A tryptophan on a loop, joined by phenylalanines from neighbouring strands, gives this site on a DUF1905 domain-containing protein from Pseudomonadota its aromatic character. A second loop adds a proline, another phenylalanine and backbone groups available for hydrogen bonding. The binder is a nanobody of 125 residues.

Target sequence: MLDETFRAKVWTQESTGAWHFVTLPANLSKRIRTLTAGQLKPFGSFRVKARTGLTRWETSLFHDSKRDAFLLPVKADVRRKEKIKIGDAIEVSVSFDLPG

Starting nanobody: QVQLQESGGGTVQPGGSLKLSCSAAPEISPSLKTMGWFRQAPGQEREFVAGIILDIGLTYYADSVKGRFTISRDNAMNAVYLQMNSVKAEDTAVYYCAAGKRRGFVSNVNEYDYWGQGTQVTVSS

Predicted structure:
Amino acid sequence: MLDETFRAKVWTQESTGAWHFVTLPANLSKRIRTLTAGQLKPFGSFRVKARTGLTRWETSLFHDSKRDAFLLPVKADVRRKEKIKIGDAIEVSVSFDLPG
Amino acid sequence: QVQLQESGGGTVQPGGSLKLSCSAAPEISPSLKTMGWFRQAPGQEREFVAGIILDIGLTYYADSVKGRFTISRDNAMNAVYLQMNSVKAEDTAVYYCAAGKRRGFVSNVNEYDYWGQGTQVTVSS
């Protein structure tokens, strides 16, 4: 079980179809890659549980090889409940079971 | 009933280029989240080549093709392409288009719900 908390800014871009993401910090992203490398190559996405404020959601954690980092979607219903907008810094917890 | 249709296979010289296409039938295309290309040479297991998560545009490649092949999608997200550059003899295989209704591990054949019939690519001088 990995369970980590970080702060990150919410962003979007046109190429992602107005998806809203936070980028996991580089050190956490590298740790996740190391823990999953033997079973997840080439990588796409895997399911995680996320939390910010009082709202929890389940989503996929996407590896972005261009950024060498993981992306976490912040869903529209989460943004509405927590009043999150593009550019906001939020504290997010992610958890998932280690493969294996 | 054909749900994925590949095209563009054929014979190409070593070092040459070829572009494969795969179109999803209108009945399935709204449900698709992931598309990818796999290949199988005679006597070999089917192997992952490239994949894309359609709505976010993230792409993934097998190490053997990275830097030489490019996967892309059309604007309507109902087709994908595989641009094959600097082809080698070991790229000779039947290439299969695959599509899935959920996001997952793009290299895992079990993550895909639909498969094309395959198109032959032969690299020969």

Every structure and every change in binding here comes from a computational model of the interface, and none is measured. Residues are numbered sequentially along each chain, without an antibody numbering scheme.

At the start, the nanobody's CDR2 lies against target W19, F21 and F62 and reaches F43, G44, H63 and D64. Its CDR3 also meets target W19 and F62, as well as the stretch from L40 to F46. Each mutant is made from, and compared with, the best design so far, called the baseline.

## Mutant 1: I56L

I56, in the binder's CDR2, rests against target W19, F21 and F62. Is I56L predicted to strengthen or weaken binding?

It is predicted to weaken it, and the mutant has no reliable placement on the target. Leucine matches isoleucine in size and greasiness, so the shape of the side chain probably matters among these rings. The baseline stays.

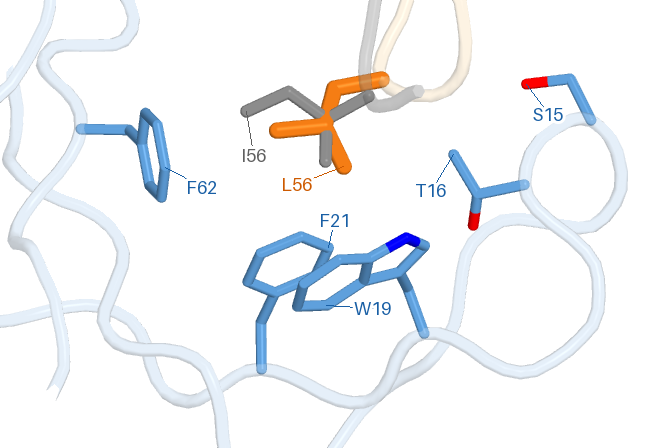
I56L near target W19, F21 and F62, with the old side chain in gray, the new one in orange and target residues in blue. The close-ups each come from a single predicted structure, whose polar contacts are dashed; only those that persist from model to model count as bonds in the text.

## Mutant 2: D55S+Y60F

In CDR2, D55 touches target W19, while Y60 lies against target F43, G44 and H63 and hydrogen-bonds to the backbone of the last two. Would D55S+Y60F be expected to raise or lower binding?

Lower it, most likely, so neither mutation is kept. No dependable complex emerges. Losing the tyrosine hydroxyl could cost hydrogen bonds, but D55S may share the blame.

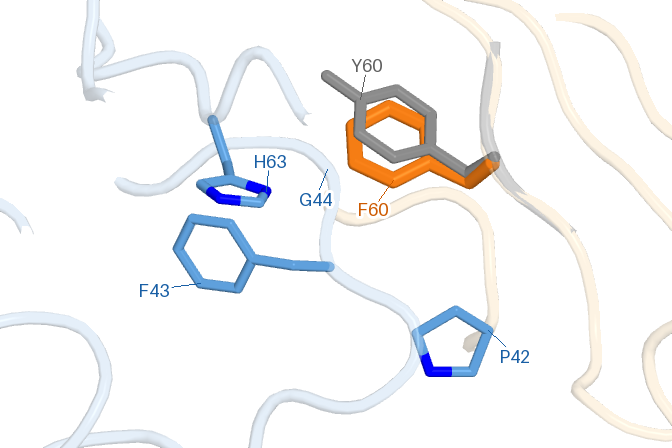
Y60F, overlaid on the baseline's pose, with target P42, F43, G44 and H63.

## Mutant 3: L58T

L58 of CDR2 contacts target F62 and D64. With L58T, is predicted binding increased, decreased or unchanged?

Decreased, and L58 stays. The mutant's position is uncertain, but a shorter, more polar threonine plausibly covers the target's F62 less well.

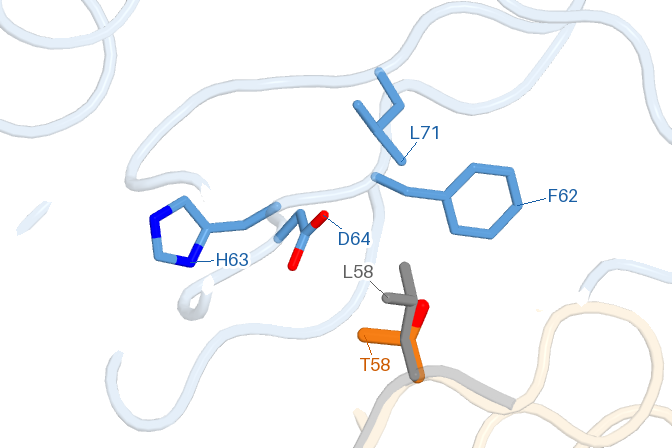
L58T, overlaid on the baseline's pose, with target F62, H63, D64 and L71.

## Mutant 4: R103P

R103, in CDR3, leans on target W19 and F62. What is the expected effect of R103P?

It is expected to diminish binding and is dropped. No bound arrangement can be trusted. Proline lacks arginine's reach and restricts the backbone, either of which could disturb the fit against the two rings.

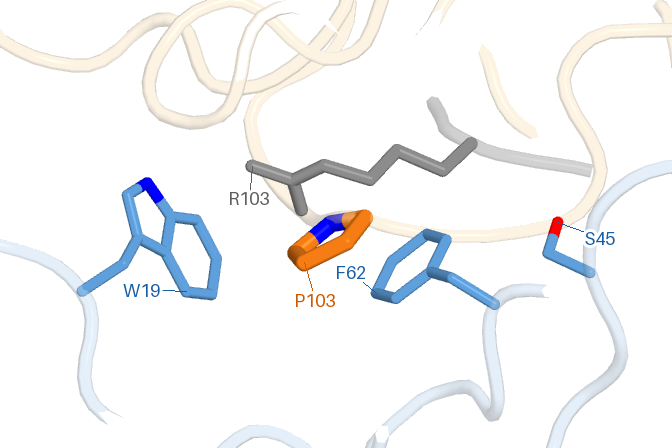
R103P beside target W19, S45 and F62.

## Mutant 5: L58Y+S107A

Binder L58 meets target F62 and D64, and S107 in CDR3 touches target P42 and hydrogen-bonds to its backbone. Is L58Y+S107A harmful or helpful?

Harmful, by prediction, so the baseline holds. Without a credible complex, crowding by the tyrosine and loss of the serine's hydrogen bond both remain possible causes.

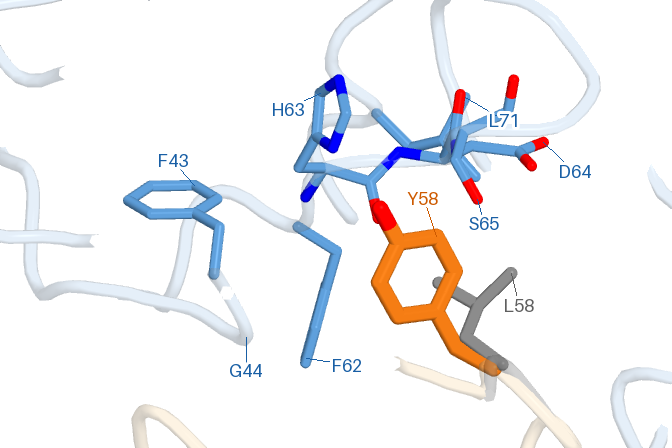
L58Y, overlaid on the baseline's pose, near target F43, F62, H63 and D64.

## Mutant 6: L58F+G104H

Binder L58 sits against target F62 and D64, while G104 in CDR3 uses its backbone to hydrogen-bond with target S45. Is L58F+G104H predicted to strengthen or weaken binding?

It is predicted to weaken it, and the pair is discarded. The nanobody finds no convincing placement. Both mutations add bulk, and either ring might be hard to accommodate.

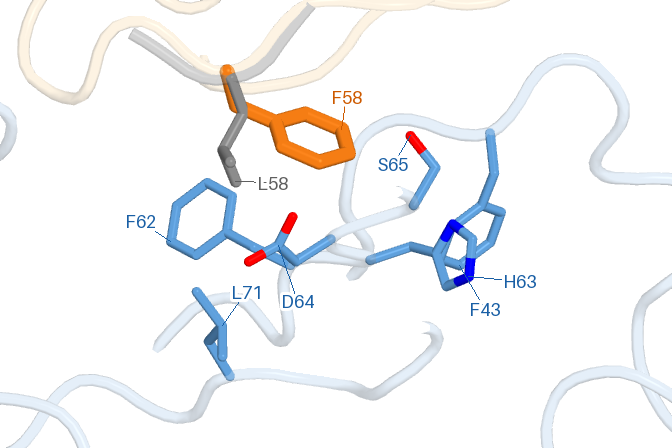
L58F, overlaid on the baseline's pose, near target F62, H63, D64 and L71.

## Mutant 7: L58W+R103M

Binder L58 and R103 both touch target F62, the first also reaching D64 and the second W19. Would L58W+R103M be expected to raise or lower binding?

Lower it, most likely, leaving the starting design in place. The modelled complex is unreliable. Tryptophan may be too large for position 58, though its effect cannot be separated from the methionine's.

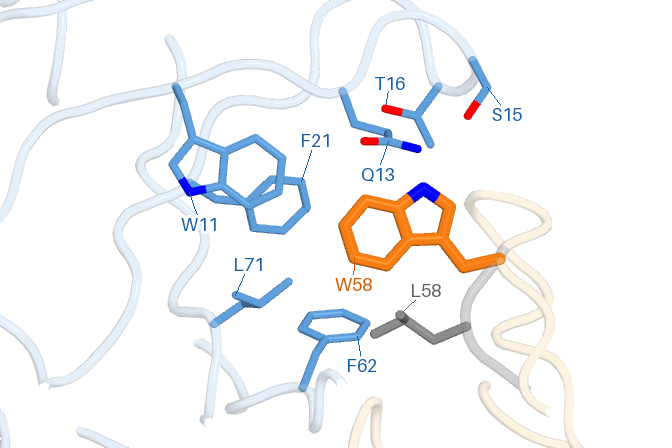
L58W with target W11, F21, F62 and L71.

## Mutant 8: R103F

Binder R103 lays a long, charged side chain against target W19 and F62. With R103F, is predicted binding increased, decreased or unchanged?

Increased, by a large margin, and this mutant becomes the baseline. F103 keeps the same partners, and binder I56 gains contact with target T16. A flat, nonpolar ring probably suits these two aromatic residues better than a flexible arginine, whose charge is costly to shield from water.

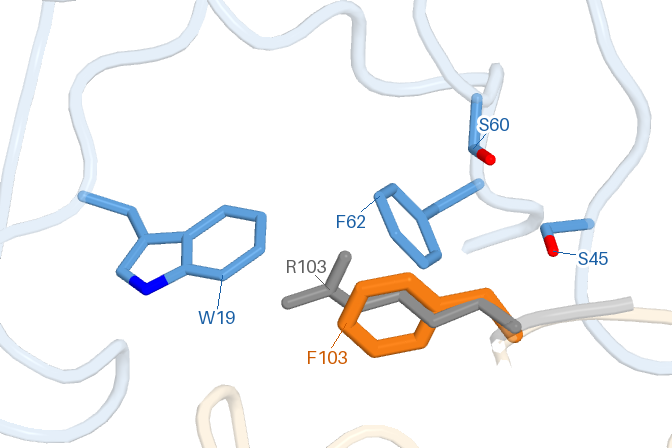
R103F beside target W19, S45, S60 and F62.

## Mutant 9: F103Y+S107Q

Binder F103 rests on target W19 and F62, and S107 now only grazes target F43. What is the expected effect of F103Y+S107Q?

It is expected to enhance binding, and both mutations carry forward. Y103 holds the same two rings, Q107 settles against target F43, and binder I53 picks up target G44. Glutamine's longer reach is a plausible reason, but the tyrosine could contribute too.

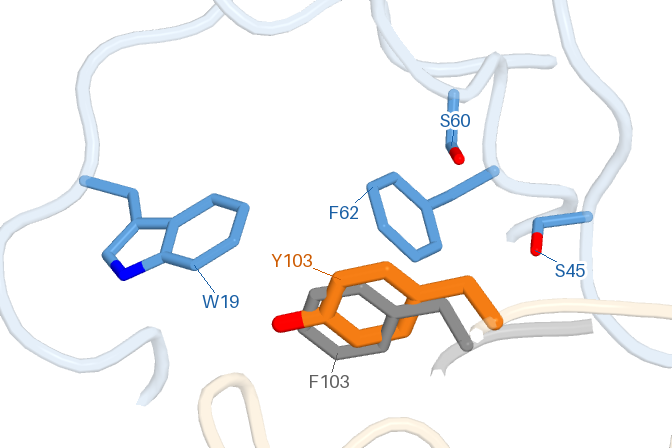
F103Y beside target W19, S45, S60 and F62.

## Mutant 10: I53L+I56L

In CDR2, I53 touches target G44 and F62, and I56 touches target T16, W19, F21 and F62. Is I53L+I56L harmful or helpful?

Very harmful, by prediction, so both isoleucines stay. L53 loses target G44 and L56 loses T16, although binder F105 gains target L40. Moving the side-chain branch seems to spoil a close fit. That agrees with I56L alone, while the share due to I53L is unknown.

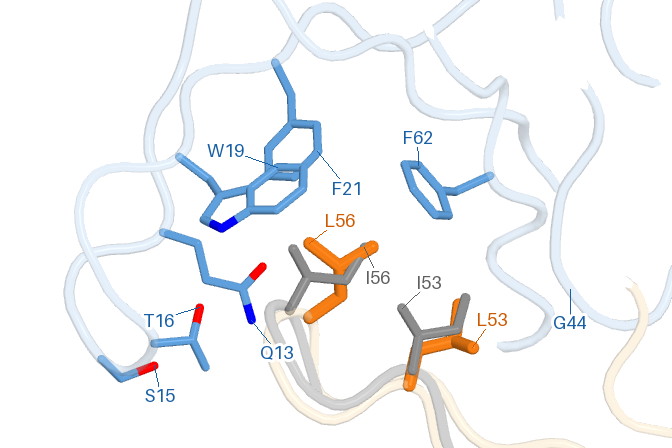
I53L+I56L among target T16, W19, F21, G44 and F62.

## Mutant 11: I56T

Binder I56 nestles among target T16, W19, F21 and F62. Is I56T predicted to strengthen or weaken binding?

It is predicted to weaken it greatly and is not kept. T56 retains only W19, and a new contact between binder L58 and target F62 does not compensate. Threonine branches where isoleucine does, so the position appears to need nonpolar volume as well as shape.

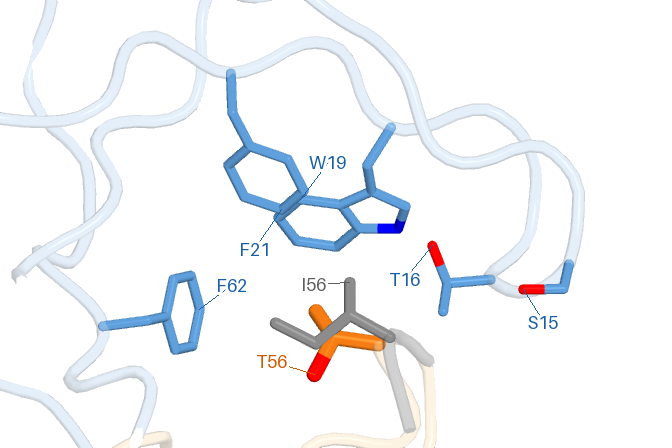
I56T among target T16, W19, F21 and F62.

## Mutant 12: Y60T+Y103H

Binder Y60 covers target F43, G44 and H63, hydrogen-bonding to the H63 backbone, and Y103 meets target W19 and F62. Would Y60T+Y103H be expected to raise or lower binding?

Lower it sharply, most likely, so both tyrosines remain. No trustworthy complex results. Threonine probably cannot span what Y60 covers, and histidine offers a smaller, more polar ring, but either could be responsible.

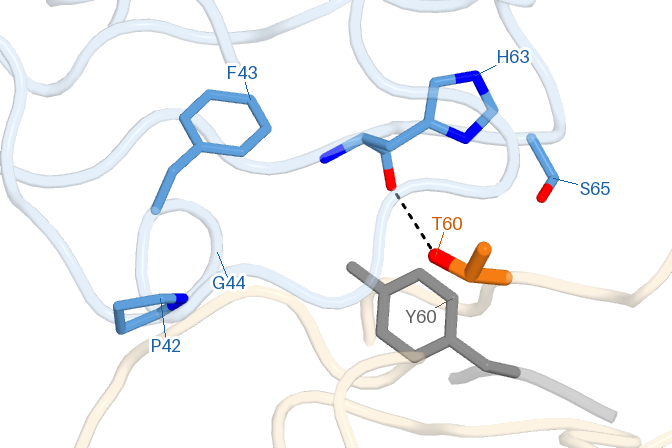
Y60T near target P42, F43, G44 and H63.

## Mutant 13: F105W

In the baseline, F105 of CDR3 lies against target F46. With F105W, is predicted binding increased, decreased or unchanged?

Increased, and W105 joins the baseline. It spreads across target T36, P42, F43, G44, S45 and F46. Binder Q107 gains a hydrogen bond to the backbone of target K41, while binder I53 loses target G44. The larger ring system likely fills space along this loop that phenylalanine leaves open.

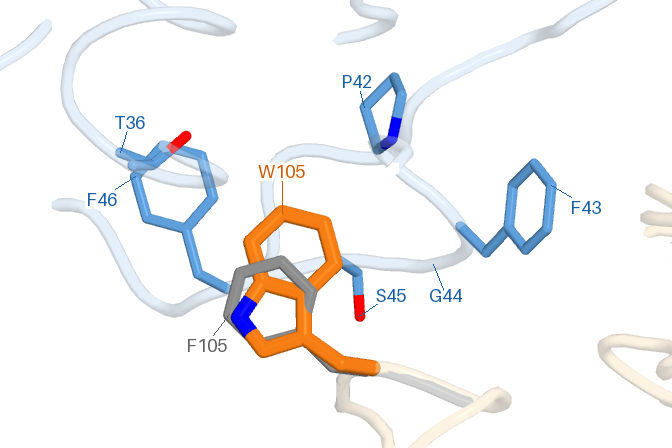
F105W with target T36 and the stretch from P42 to F46.

## Mutant 14: W105L

Binder W105 contacts target T36 and P42 through F46. What is the expected effect of W105L?

It is expected to diminish binding, so tryptophan stays. L105 reaches only target L40, and the salt bridge from binder framework residue D63 to target K41 disappears, though binder Y103 regains target W19. Being hydrophobic seems insufficient here without a broad surface.

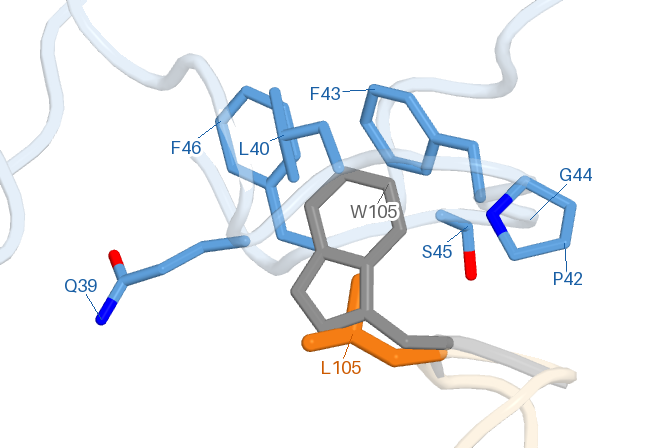
W105L with target L40 and the stretch from P42 to F46.

## Mutant 15: I56Y+V106D

Binder I56 touches target T16, W19, F21 and F62. V106, in CDR3, rests on target F43, and their backbones share a hydrogen bond. Is I56Y+V106D harmful or helpful?

Very harmful, according to the prediction, and the baseline stands. The mutant cannot be placed with confidence. Tyrosine may overfill the aromatic cluster, aspartate may put a charge against the target's F43, or both.

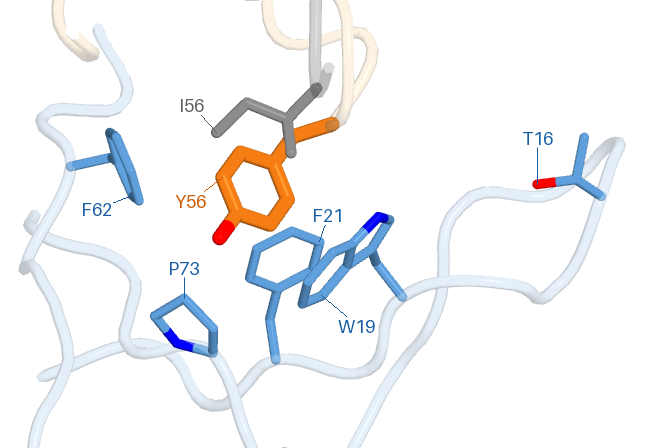
I56Y among target T16, W19, F21 and F62.

## Mutant 16: G57P

G57 of CDR2 just brushes target S15. Is G57P predicted to strengthen or weaken binding?

Neither; predicted binding stays about the same, and glycine is retained. P57 makes only glancing contact with target Q13. Binder I53 and L58 gain target G44 and F62 respectively, while binder I56 loses target T16. This peripheral position seems to tolerate proline, with small shifts that may cancel.

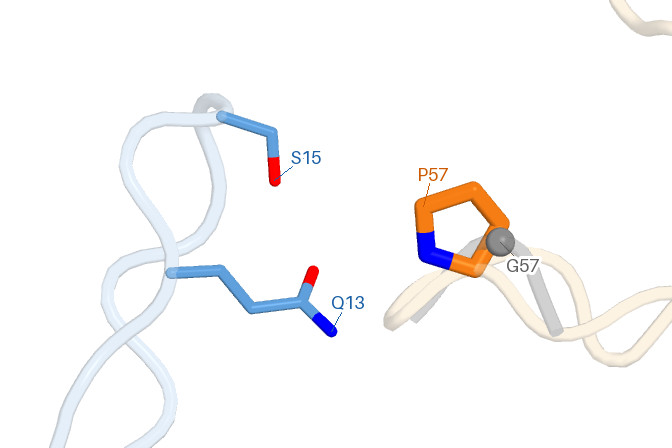
G57P near target Q13 and S15.

## Mutant 17: G104A

The backbone of binder G104 hydrogen-bonds to both the backbone and the side chain of target S45. Would G104A be expected to raise or lower binding?

Neither; it would likely leave binding unchanged, and the baseline keeps G104. Alanine preserves these bonds, and binder I53 gains target G44. Because the backbone does the bonding, an added methyl group probably matters little.

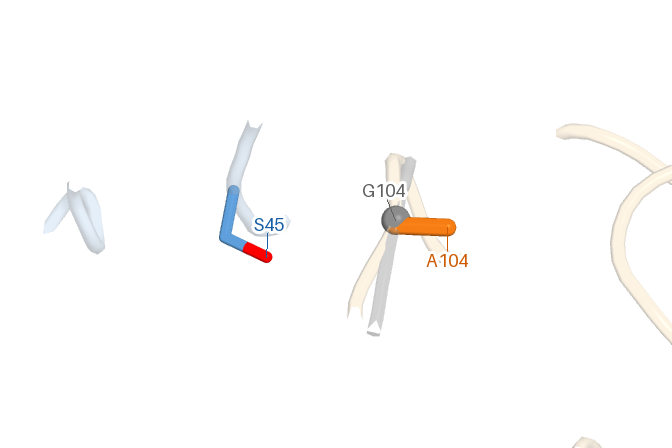
G104A beside target S45.

## Mutant 18: V106Y

Binder V106 lies against target F43 and pairs with its backbone. With V106Y, is predicted binding increased, decreased or unchanged?

Greatly decreased, so valine stays. Y106 touches target F43 and G44 and hydrogen-bonds to S45, but the backbone pairing is gone. Binder W105 also loses target T36 and S45, and Q107 loses its bond to target K41. The bulky ring probably pushes CDR3 out of alignment, costing more than its new contacts return.

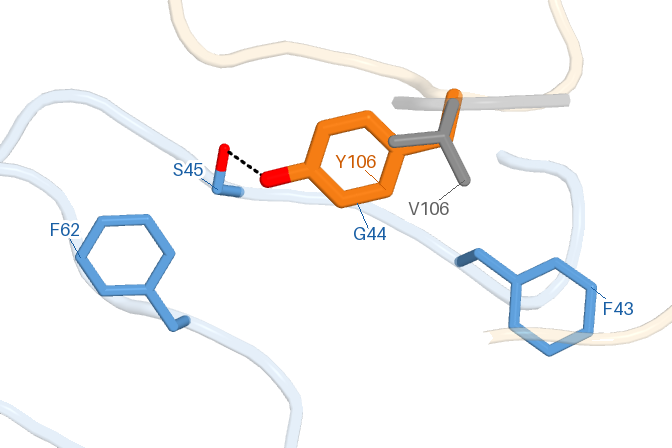
V106Y near target F43, G44, S45 and F62.

## Mutant 19: W105N

Binder W105 spans target T36 and P42 through F46. What is the expected effect of W105N?

It is expected to diminish binding severely and is dropped. N105 hydrogen-bonds to the backbone of target K41 but gives up the broad packing. Binder D63 and Q107 both lose their bonds to K41. A small polar side chain apparently cannot replace the surface that tryptophan buries.

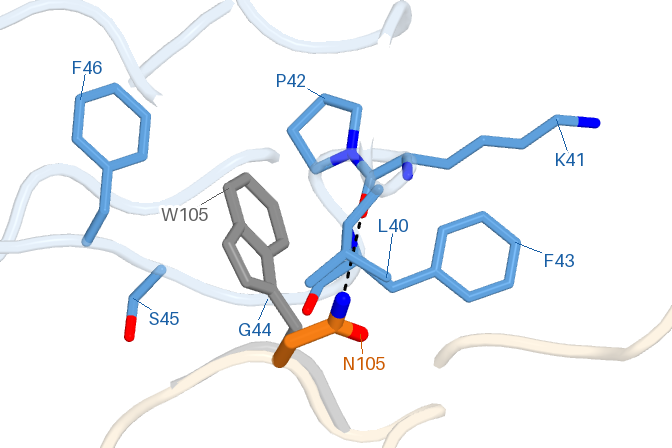
W105N with the target stretch from L40 to F46.

## What the target wants

The best design is mutant 13, which differs from the start by R103Y+F105W+S107Q. It is predicted to bind far better than the starting nanobody, with a confidently modelled interface.

Final nanobody: QVQLQESGGGTVQPGGSLKLSCSAAPEISPSLKTMGWFRQAPGQEREFVAGIILDIGLTYYADSVKGRFTISRDNAMNAVYLQMNSVKAEDTAVYYCAAGKRYGWVQNVNEYDYWGQGTQVTVSS

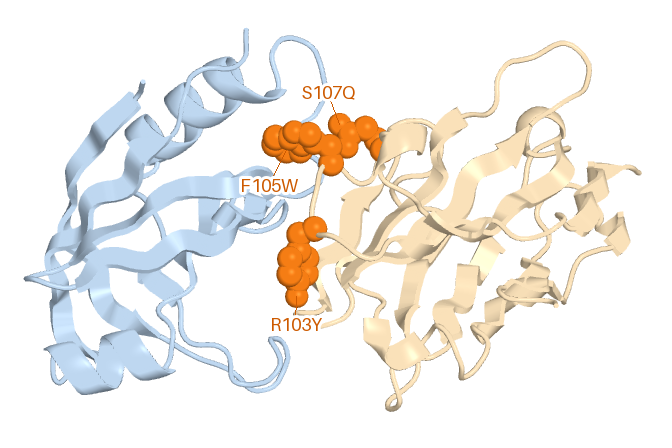
The whole final complex, with the target in pale blue, the binder in pale orange and the side chains that differ from the start as orange spheres.

At the target's aromatic cluster of W19, F21 and F62, the predictions favor isoleucine at binder position 56 and phenylalanine or tyrosine at 103. Binder I53, L58 and Y60 are worth keeping around them, although I53 and Y60 are changed only alongside other mutations.

Along the target stretch from K41 to F46, they favor a broad tryptophan at binder position 105, flanked by compact residues whose backbones pair with the target: glycine or alanine at 104 and valine at 106. Glutamine at 107, introduced together with Y103, reaches target F43 and K41, and binder D63 complements the lysine's charge.

The predictions tolerate proline at binder position 57. They argue against reshaping 56 or making it polar, threonine at 58, proline at 103, a smaller side chain at 105, and bulk at 106 that breaks the backbone pairing. Aromatic residues at 58 and aspartate at 106 also look unpromising, though that evidence comes only from double mutants.